A nanobody against a Haloarculaceae acyl-CoA thioesterase

The surface this nanobody covers on an acyl-CoA thioesterase from Haloarculaceae is built from a helix, an adjoining loop and a neighboring strand, and it mixes hydrophobic side chains with charged ones. All structures and binding effects described here are predicted by computation, and none has been measured.

Target sequence: MPYESTWTIYAGDTDYSGRIYTPVVIDYVIRTLADFRTSVGFPDRRFETGPVVPPARHIDIEYLGAIRVDDELTIALTPTVGSTSVTHAFTGTVDGTVVVDGELTVVFIDTETEEPVPVPEDLVPALRSIAADAPET

Starting nanobody: EVQLVESGGGLVQPGGSLRLSCTASGMIPSKYWIGWYRQAPGNQRELAATIKSDGLTIYADSVKGRFTISRDKNTVYLQMNSLKPEDTAVYYCHLLSISSSGLIPHYWGQGTQVTVSS

Here is the predicted structure of the unmutated complex.
Amino acid sequence: MPYESTWTIYAGDTDYSGRIYTPVVIDYVIRTLADFRTSVGFPDRRFETGPVVPPARHIDIEYLGAIRVDDELTIALTPTVGSTSVTHAFTGTVDGTVVVDGELTVVFIDTETEEPVPVPEDLVPALRSIAADAPET
Amino acid sequence: EVQLVESGGGLVQPGGSLRLSCTASGMIPSKYWIGWYRQAPGNQRELAATIKSDGLTIYADSVKGRFTISRDKNTVYLQMNSLKPEDTAVYYCHLLSISSSGLIPHYWGQGTQVTVSS
Repeated sequence: MPYESTWTIYAGDTDYSGRIYTPVVIDYVIRTLADFRTSVGFPDRRFETGPVVPPARHIDIEYLGAIRVDDELTIALTPTVGSTSVTHAFTGTVDGTVVVDGELTVVFIDTETEEPVPVPEDLVPALRSIAADAPET
Repeated sequence: EVQLVESGGGLVQPGGSLRLSCTASGMIPSKYWIGWYRQAPGNQRELAATIKSDGLTIYADSVKGRFTISRDKNTVYLQMNSLKPEDTAVYYCHLLSISSSGLIPHYWGQGTQVTVSS
């Protein structure tokens, strides 16, 4: 089962033509990822004080339909766990129609050396529990 | 409030390069996107490139591999290489504050003209 969050699109999220700003969609994807990580014991504050941080390093996004004010945008995340990175495939739906899809890749980085480090061992099981090939209950 | 001051536009031949800069001043939010939208005559403004305060970048497909956005403190740069006539536009600096409240302040620069012509 992918992890999902639903967001109401406000007037401030859109330009004067009523189209959502591209960075706003990415911010909702990132908030959905933060919500998932919080739910499994990895809130953003845990990274603020530790030696490892997971910056987003790559994003691909394709708009497939309109996203307008007052829409309910549901973001679903499906991770693929690498050795030092996690690639989150995402879809966004409005009224059951896919309006955006893409991938967001985070890389785990040592804050002092700025070199990639392994995905935290205690986060890996939670990520795999929502992956496309997650084991049955 | 935030003020954005752009520079670096001009006339260049196809295949040439320009570097745009935009300096933000005033009450700059801690989390934001800053970058460049462009508007060719008769078209709507469209994203060229933008960078988040934490370094994540987004590029339009039409500029990927040719344009590079970077930030040094409150100044954002757009290095534009291998310029094509299709890149001719007014380039506007844009700052978008990141907010969980649904009201997102945003600011525009005055625009700087980029013309790619032989």

Residues are numbered sequentially along each chain, without an antibody numbering scheme. In the starting model, the binder's Trp33 and Lys52 meet target Asp27, its Leu56 and Ile58 lie against mostly nonpolar residues, and its third complementarity-determining region (CDR3) gathers around target Tyr21. Each mutant is made from the best design so far, called the template, and compared with it.

The first mutant carries Ile104→Tyr in CDR3, where the binder's isoleucine only grazes target Gly12, Asp13 and Val24. The computed ranking places it about level with the template, which stays as it is. The tyrosine rests against Gly12 and Asp13 and hydrogen-bonds to target Arg31, but binder Leu56 loses target Ile59 and binder Leu96 loses target Pro23. The gains and losses may cancel.

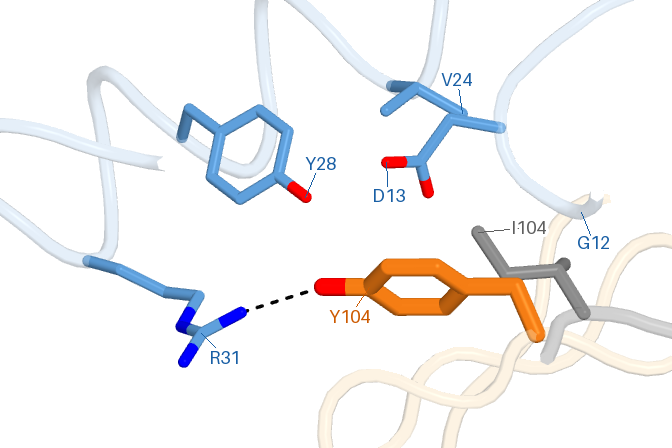
Ile104→Tyr beside target Gly12, Asp13, Val24, Tyr28 and Arg31, with the old side chain in gray, the new one in orange and target residues in blue. Only one of the repeated predictions is pictured each time, with dashes for its possible hydrogen bonds; only those that persist from model to model count as bonds in the text.

Ser99→Gly removes a CDR3 side chain that has no lasting contact with the target. If we introduce it, predicted binding holds about steady, and the serine is kept. The glycine makes no contact either, and binder Leu96 slips off target Pro23. The serine's hydroxyl seems to contribute little.

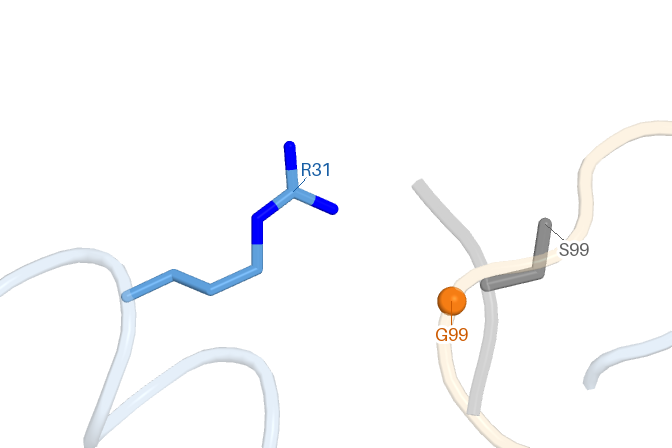
Ser99→Gly near target Arg31.

Ile34→Met alters a CDR1 residue that does not engage the target. The modeled complex suggests essentially unchanged binding, so the template stands. Methionine also stays clear of the target, while binder Leu96 loses its contact with target Tyr21. This position usually points into a nanobody's core, where either hydrophobic residue could plausibly serve.

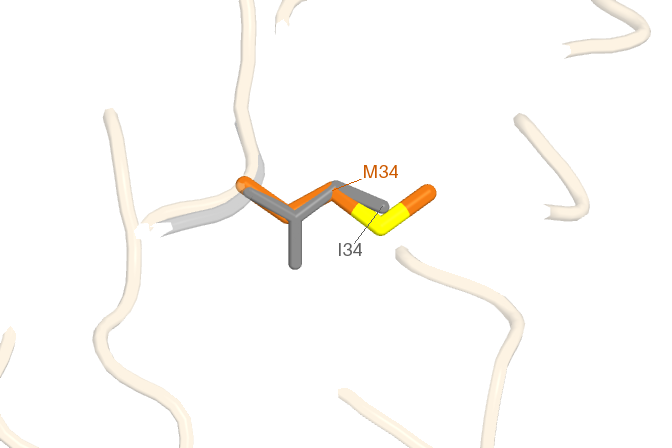
Ile34→Met, with no target residue close enough to be drawn.

Pro105→Thr replaces a CDR3 proline that makes no steady contact. The change is predicted to render the binder far stickier toward the target, and this mutant becomes the template. The threonine itself stays out of the interface, but contacts shift around it. Binder His106 trades its hydrogen bond to target Tyr21 for one to the backbone of target Gly12, and framework Tyr37 settles against Tyr21. Binder Leu47 and Leu96 let go of target Thr22 and Pro23, respectively. Proline restricts backbone geometry, so its removal may let the loop seat itself more favorably.

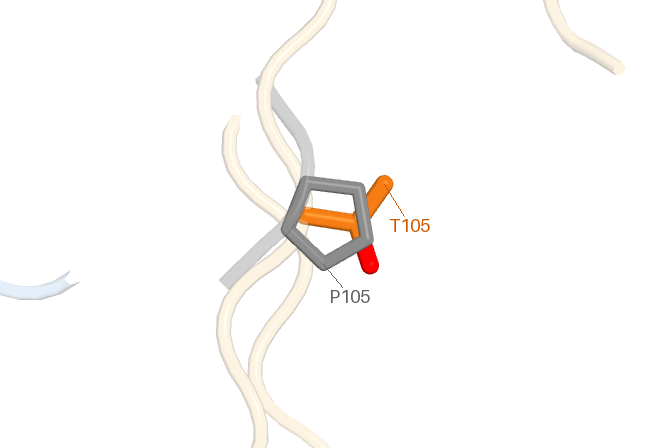
Pro105→Thr, with no target residue near enough to appear.

Trp33→Gln acts on a CDR1 tryptophan that lies against target Pro23 and Ile26 and hydrogen-bonds to target Asp27. The mutant shows greatly reduced predicted binding and is set aside. It has no reliable modeled pose from which to read contacts. Glutamine can still donate a hydrogen bond, so the likelier loss is the broad indole ring that covers the helix's nonpolar face.

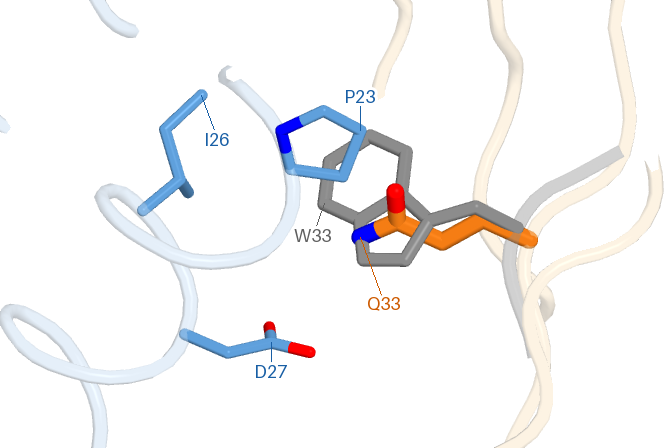
Trp33→Gln laid onto the template's pose, with target Pro23, Ile26 and Asp27.

Ser101→Tyr puts a large aromatic group in CDR3, where the serine has no stable partner on the target. The computed ranking puts it below the template, and it is dropped. The tyrosine finds no partner either, although binder Trp33 gains packing with target Asp27 and binder Leu47 regains target Thr22. These contacts do not explain the decline.

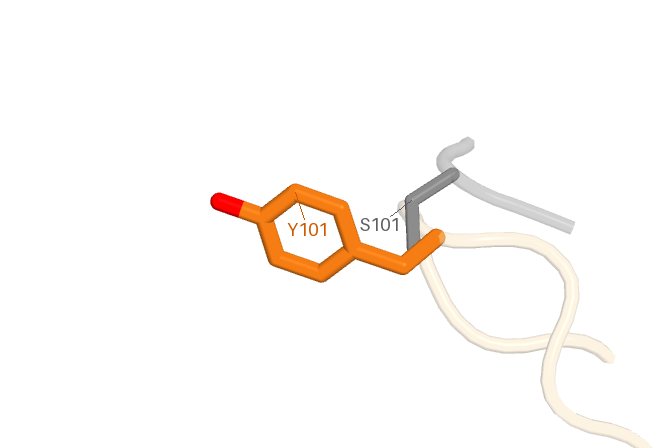
Ser101→Tyr, with no target residue within drawing range.

Leu56→Asp changes a CDR2 leucine that lies along target Ala56, Arg57, His58 and Ile59. With aspartate introduced, we expect far looser binding, and the leucine stays. No dependable pose emerges. Burying a carboxylate where a hydrocarbon sat is probably costly, and the nearby target arginine does not appear to compensate.

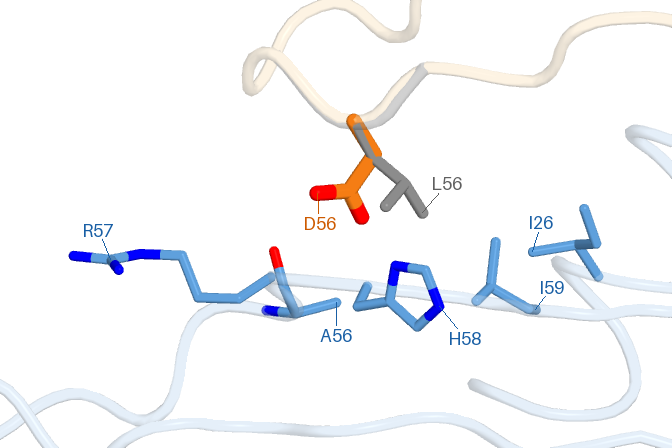
Leu56→Asp laid onto the template's pose, with target Ile26 and Ala56 through Ile59.

Ile58→Thr shrinks a CDR2 side chain that presses against target Thr22 and Ile26. The model suggests that this loosens binding greatly, and the template is retained. The mutant cannot be placed on the target with confidence. Threonine keeps isoleucine's branched shape but is smaller and more polar, which suggests that this site needs hydrophobic bulk.

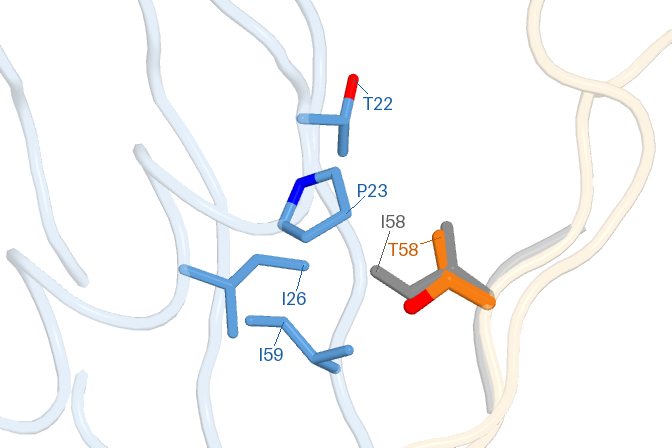
Ile58→Thr laid onto the template's pose, with target Thr22, Pro23, Ile26 and Ile59.

Leu56→His returns to the binder leucine covering target Ala56 through Ile59. In the prediction it makes the binder much less sticky, and it is not kept. The pose is again uncertain. A flat, polar imidazole is presumably a poor match for a site that accommodates a branched hydrocarbon.

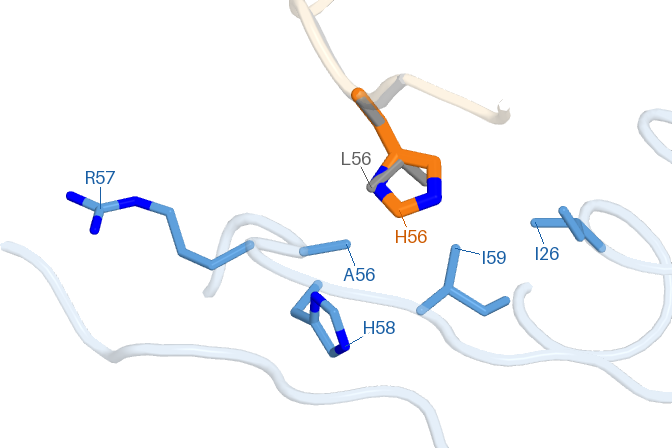
Leu56→His laid onto the template's pose, with target Ile26 and Ala56 through Ile59.

Leu56→Val offers the same stretch of target a hydrocarbon one carbon shorter. This mutant shows sharply reduced binding in the model, leaving the template in place. It yields no trustworthy pose. Valine branches closer to the backbone and may not reach the surface that leucine covers.

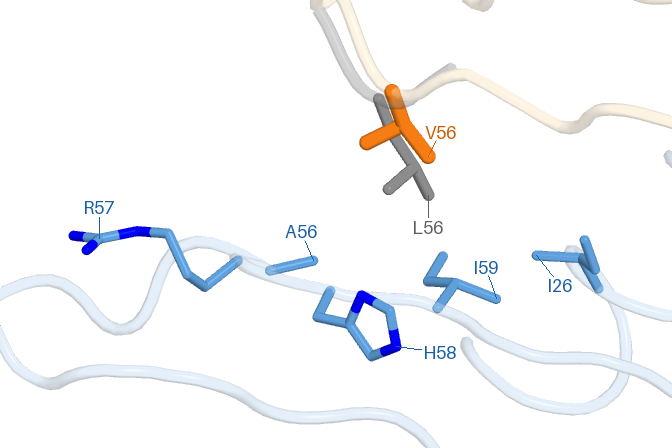
Leu56→Val beside target Ile26 and Ala56 through Ile59.

Leu56→Met sets a longer, unbranched side chain in place of the leucine on target Ala56 through Ile59. Computation places it far below the template, so leucine remains. Here too the binder's placement is unresolved. Since methionine and valine are both nonpolar, the four substitutions together imply that the site selects for leucine's shape as well as its hydrophobicity.

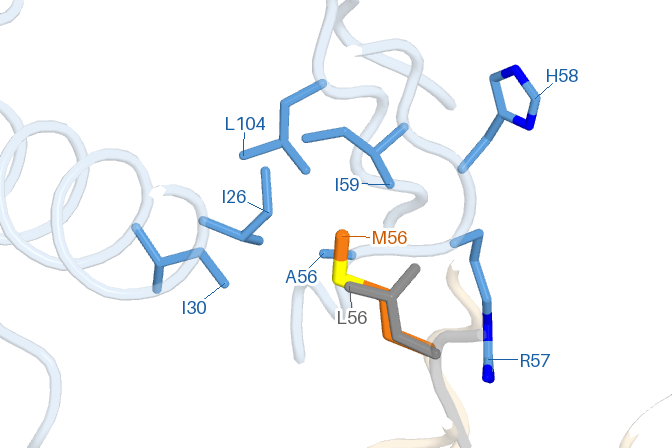
Leu56→Met among target Ile26, Ile30, Ala56 through Ile59, and Leu104.

Thr50→Ile changes a CDR2 residue that just brushes target Pro23. If we make this change, the expected result is looser binding, and the threonine is retained. The isoleucine does pack against Pro23, and binder Leu47, Ile58 and Leu96 pick up target Thr22, Ile59 and Pro23, respectively. The added contacts leave the decline unexplained, a reminder that more touching need not mean a better fit.

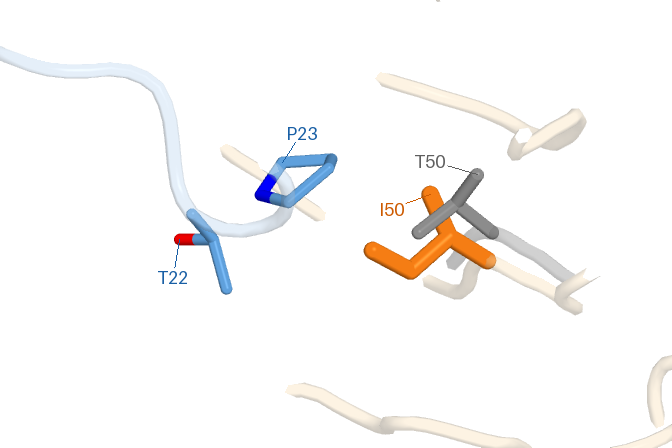
Thr50→Ile beside target Thr22 and Pro23.

Ser101→Pro revisits the CDR3 serine that lacks a steady contact. The modeled complex suggests tighter binding, and this mutant becomes the template, keeping Thr105. The proline nestles against target Trp7, Tyr28 and Arg31, while binder Ile98 gains target Val24. Proline rings pack well on aromatic side chains, and its constrained backbone may steer the loop toward a patch that neither serine nor tyrosine engages.

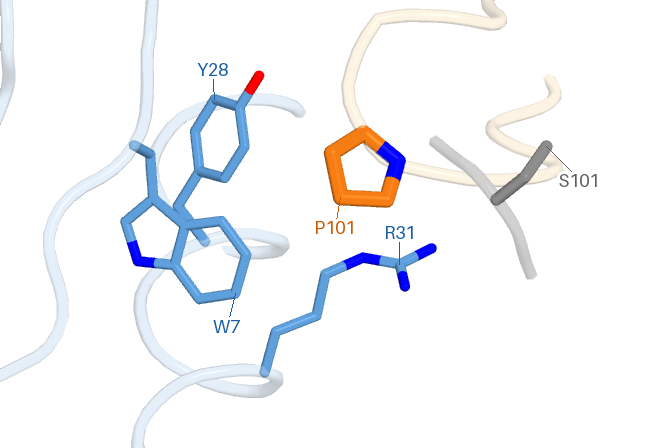
Ser101→Pro with the old binder laid onto the new pose, beside target Trp7, Tyr28 and Arg31.

His106→Asp replaces the CDR3 histidine that hydrogen-bonds to the backbone of target Gly12 and leans on target Tyr21. The change is predicted to leave the binder far less sticky, and it is discarded. Aspartate hydrogen-bonds to Tyr21 but keeps neither original interaction. Binder Arg45 also loses a backbone hydrogen bond with target Arg19, and binder Ile98 leaves target Val24. A carboxylate has no ring to pack and cannot donate to a backbone carbonyl, which may account for the loss.

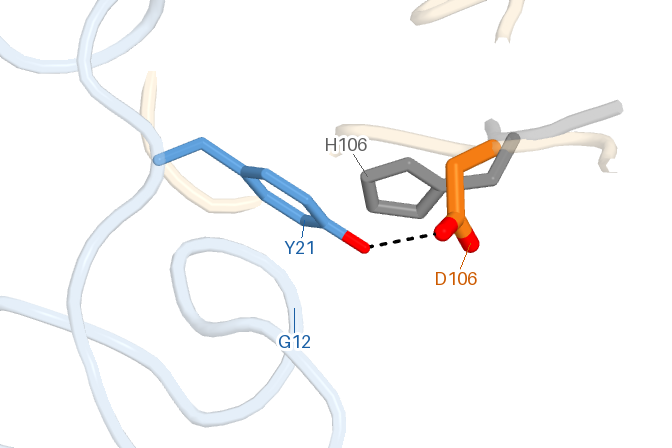
His106→Asp beside target Gly12 and Tyr21.

Ile104→Thr changes a CDR3 isoleucine that, in the current template, rests on target Asp13 and Val24. The mutant shows improved predicted binding and becomes the template. Threonine packs against target Gly12 and hydrogen-bonds to Asp13. Target Asp27 also gains packing and a hydrogen bond from binder Trp33, and a salt bridge from binder Lys52. A short hydroxyl-bearing side chain probably suits the neighboring Asp13 better than a hydrocarbon does. Tyrosine, tried in the starting design, carried its hydroxyl out to target Arg31 without net benefit.

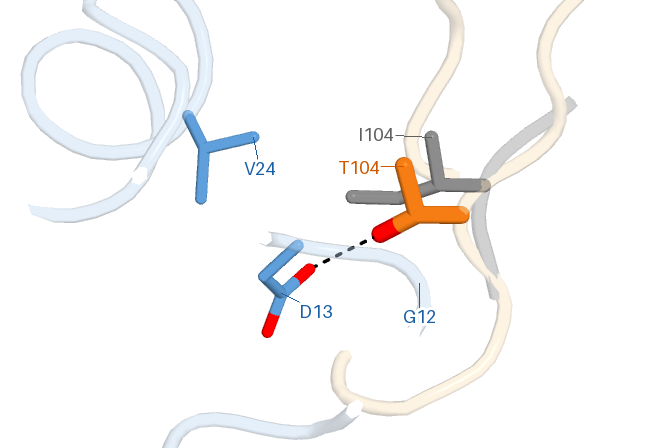
Ile104→Thr beside target Gly12, Asp13 and Val24.

The best design overall carries Ser101→Pro/Ile104→Thr/Pro105→Thr, all in CDR3. It is predicted to bind far better than the starting nanobody, and its interface is modeled with confidence.

Final nanobody: EVQLVESGGGLVQPGGSLRLSCTASGMIPSKYWIGWYRQAPGNQRELAATIKSDGLTIYADSVKGRFTISRDKNTVYLQMNSLKPEDTAVYYCHLLSISSPGLTTHYWGQGTQVTVSS

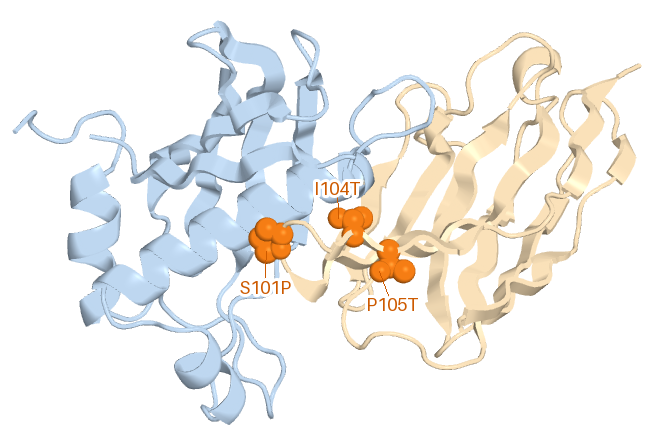
The whole final complex, with the target in pale blue, the binder in pale orange and the side chains that differ from the start as orange spheres.

The predictions favor a binder with closely fitted side chains at three positions: tryptophan at 33 over target Pro23, Ile26 and Asp27, leucine at 56 along target Ala56 through Ile59, and isoleucine at 58 on target Thr22 and Ile26. Histidine at 106 is favored between target Gly12 and Tyr21. In the final model, binder Lys52 pairs with target Asp27, and binder Tyr37, His94, Leu96 and Trp108 surround target Tyr21, though these positions were not varied.

Within CDR3, the models prefer proline at 101 against target Trp7 and Tyr28, a small hydrogen-bond donor at 104 for target Asp13, and threonine over proline at 105. They disfavor smaller, polar replacements at 33 and 58, even conservative substitutions at 56, aspartate at 106, isoleucine at 50 and tyrosine at 101.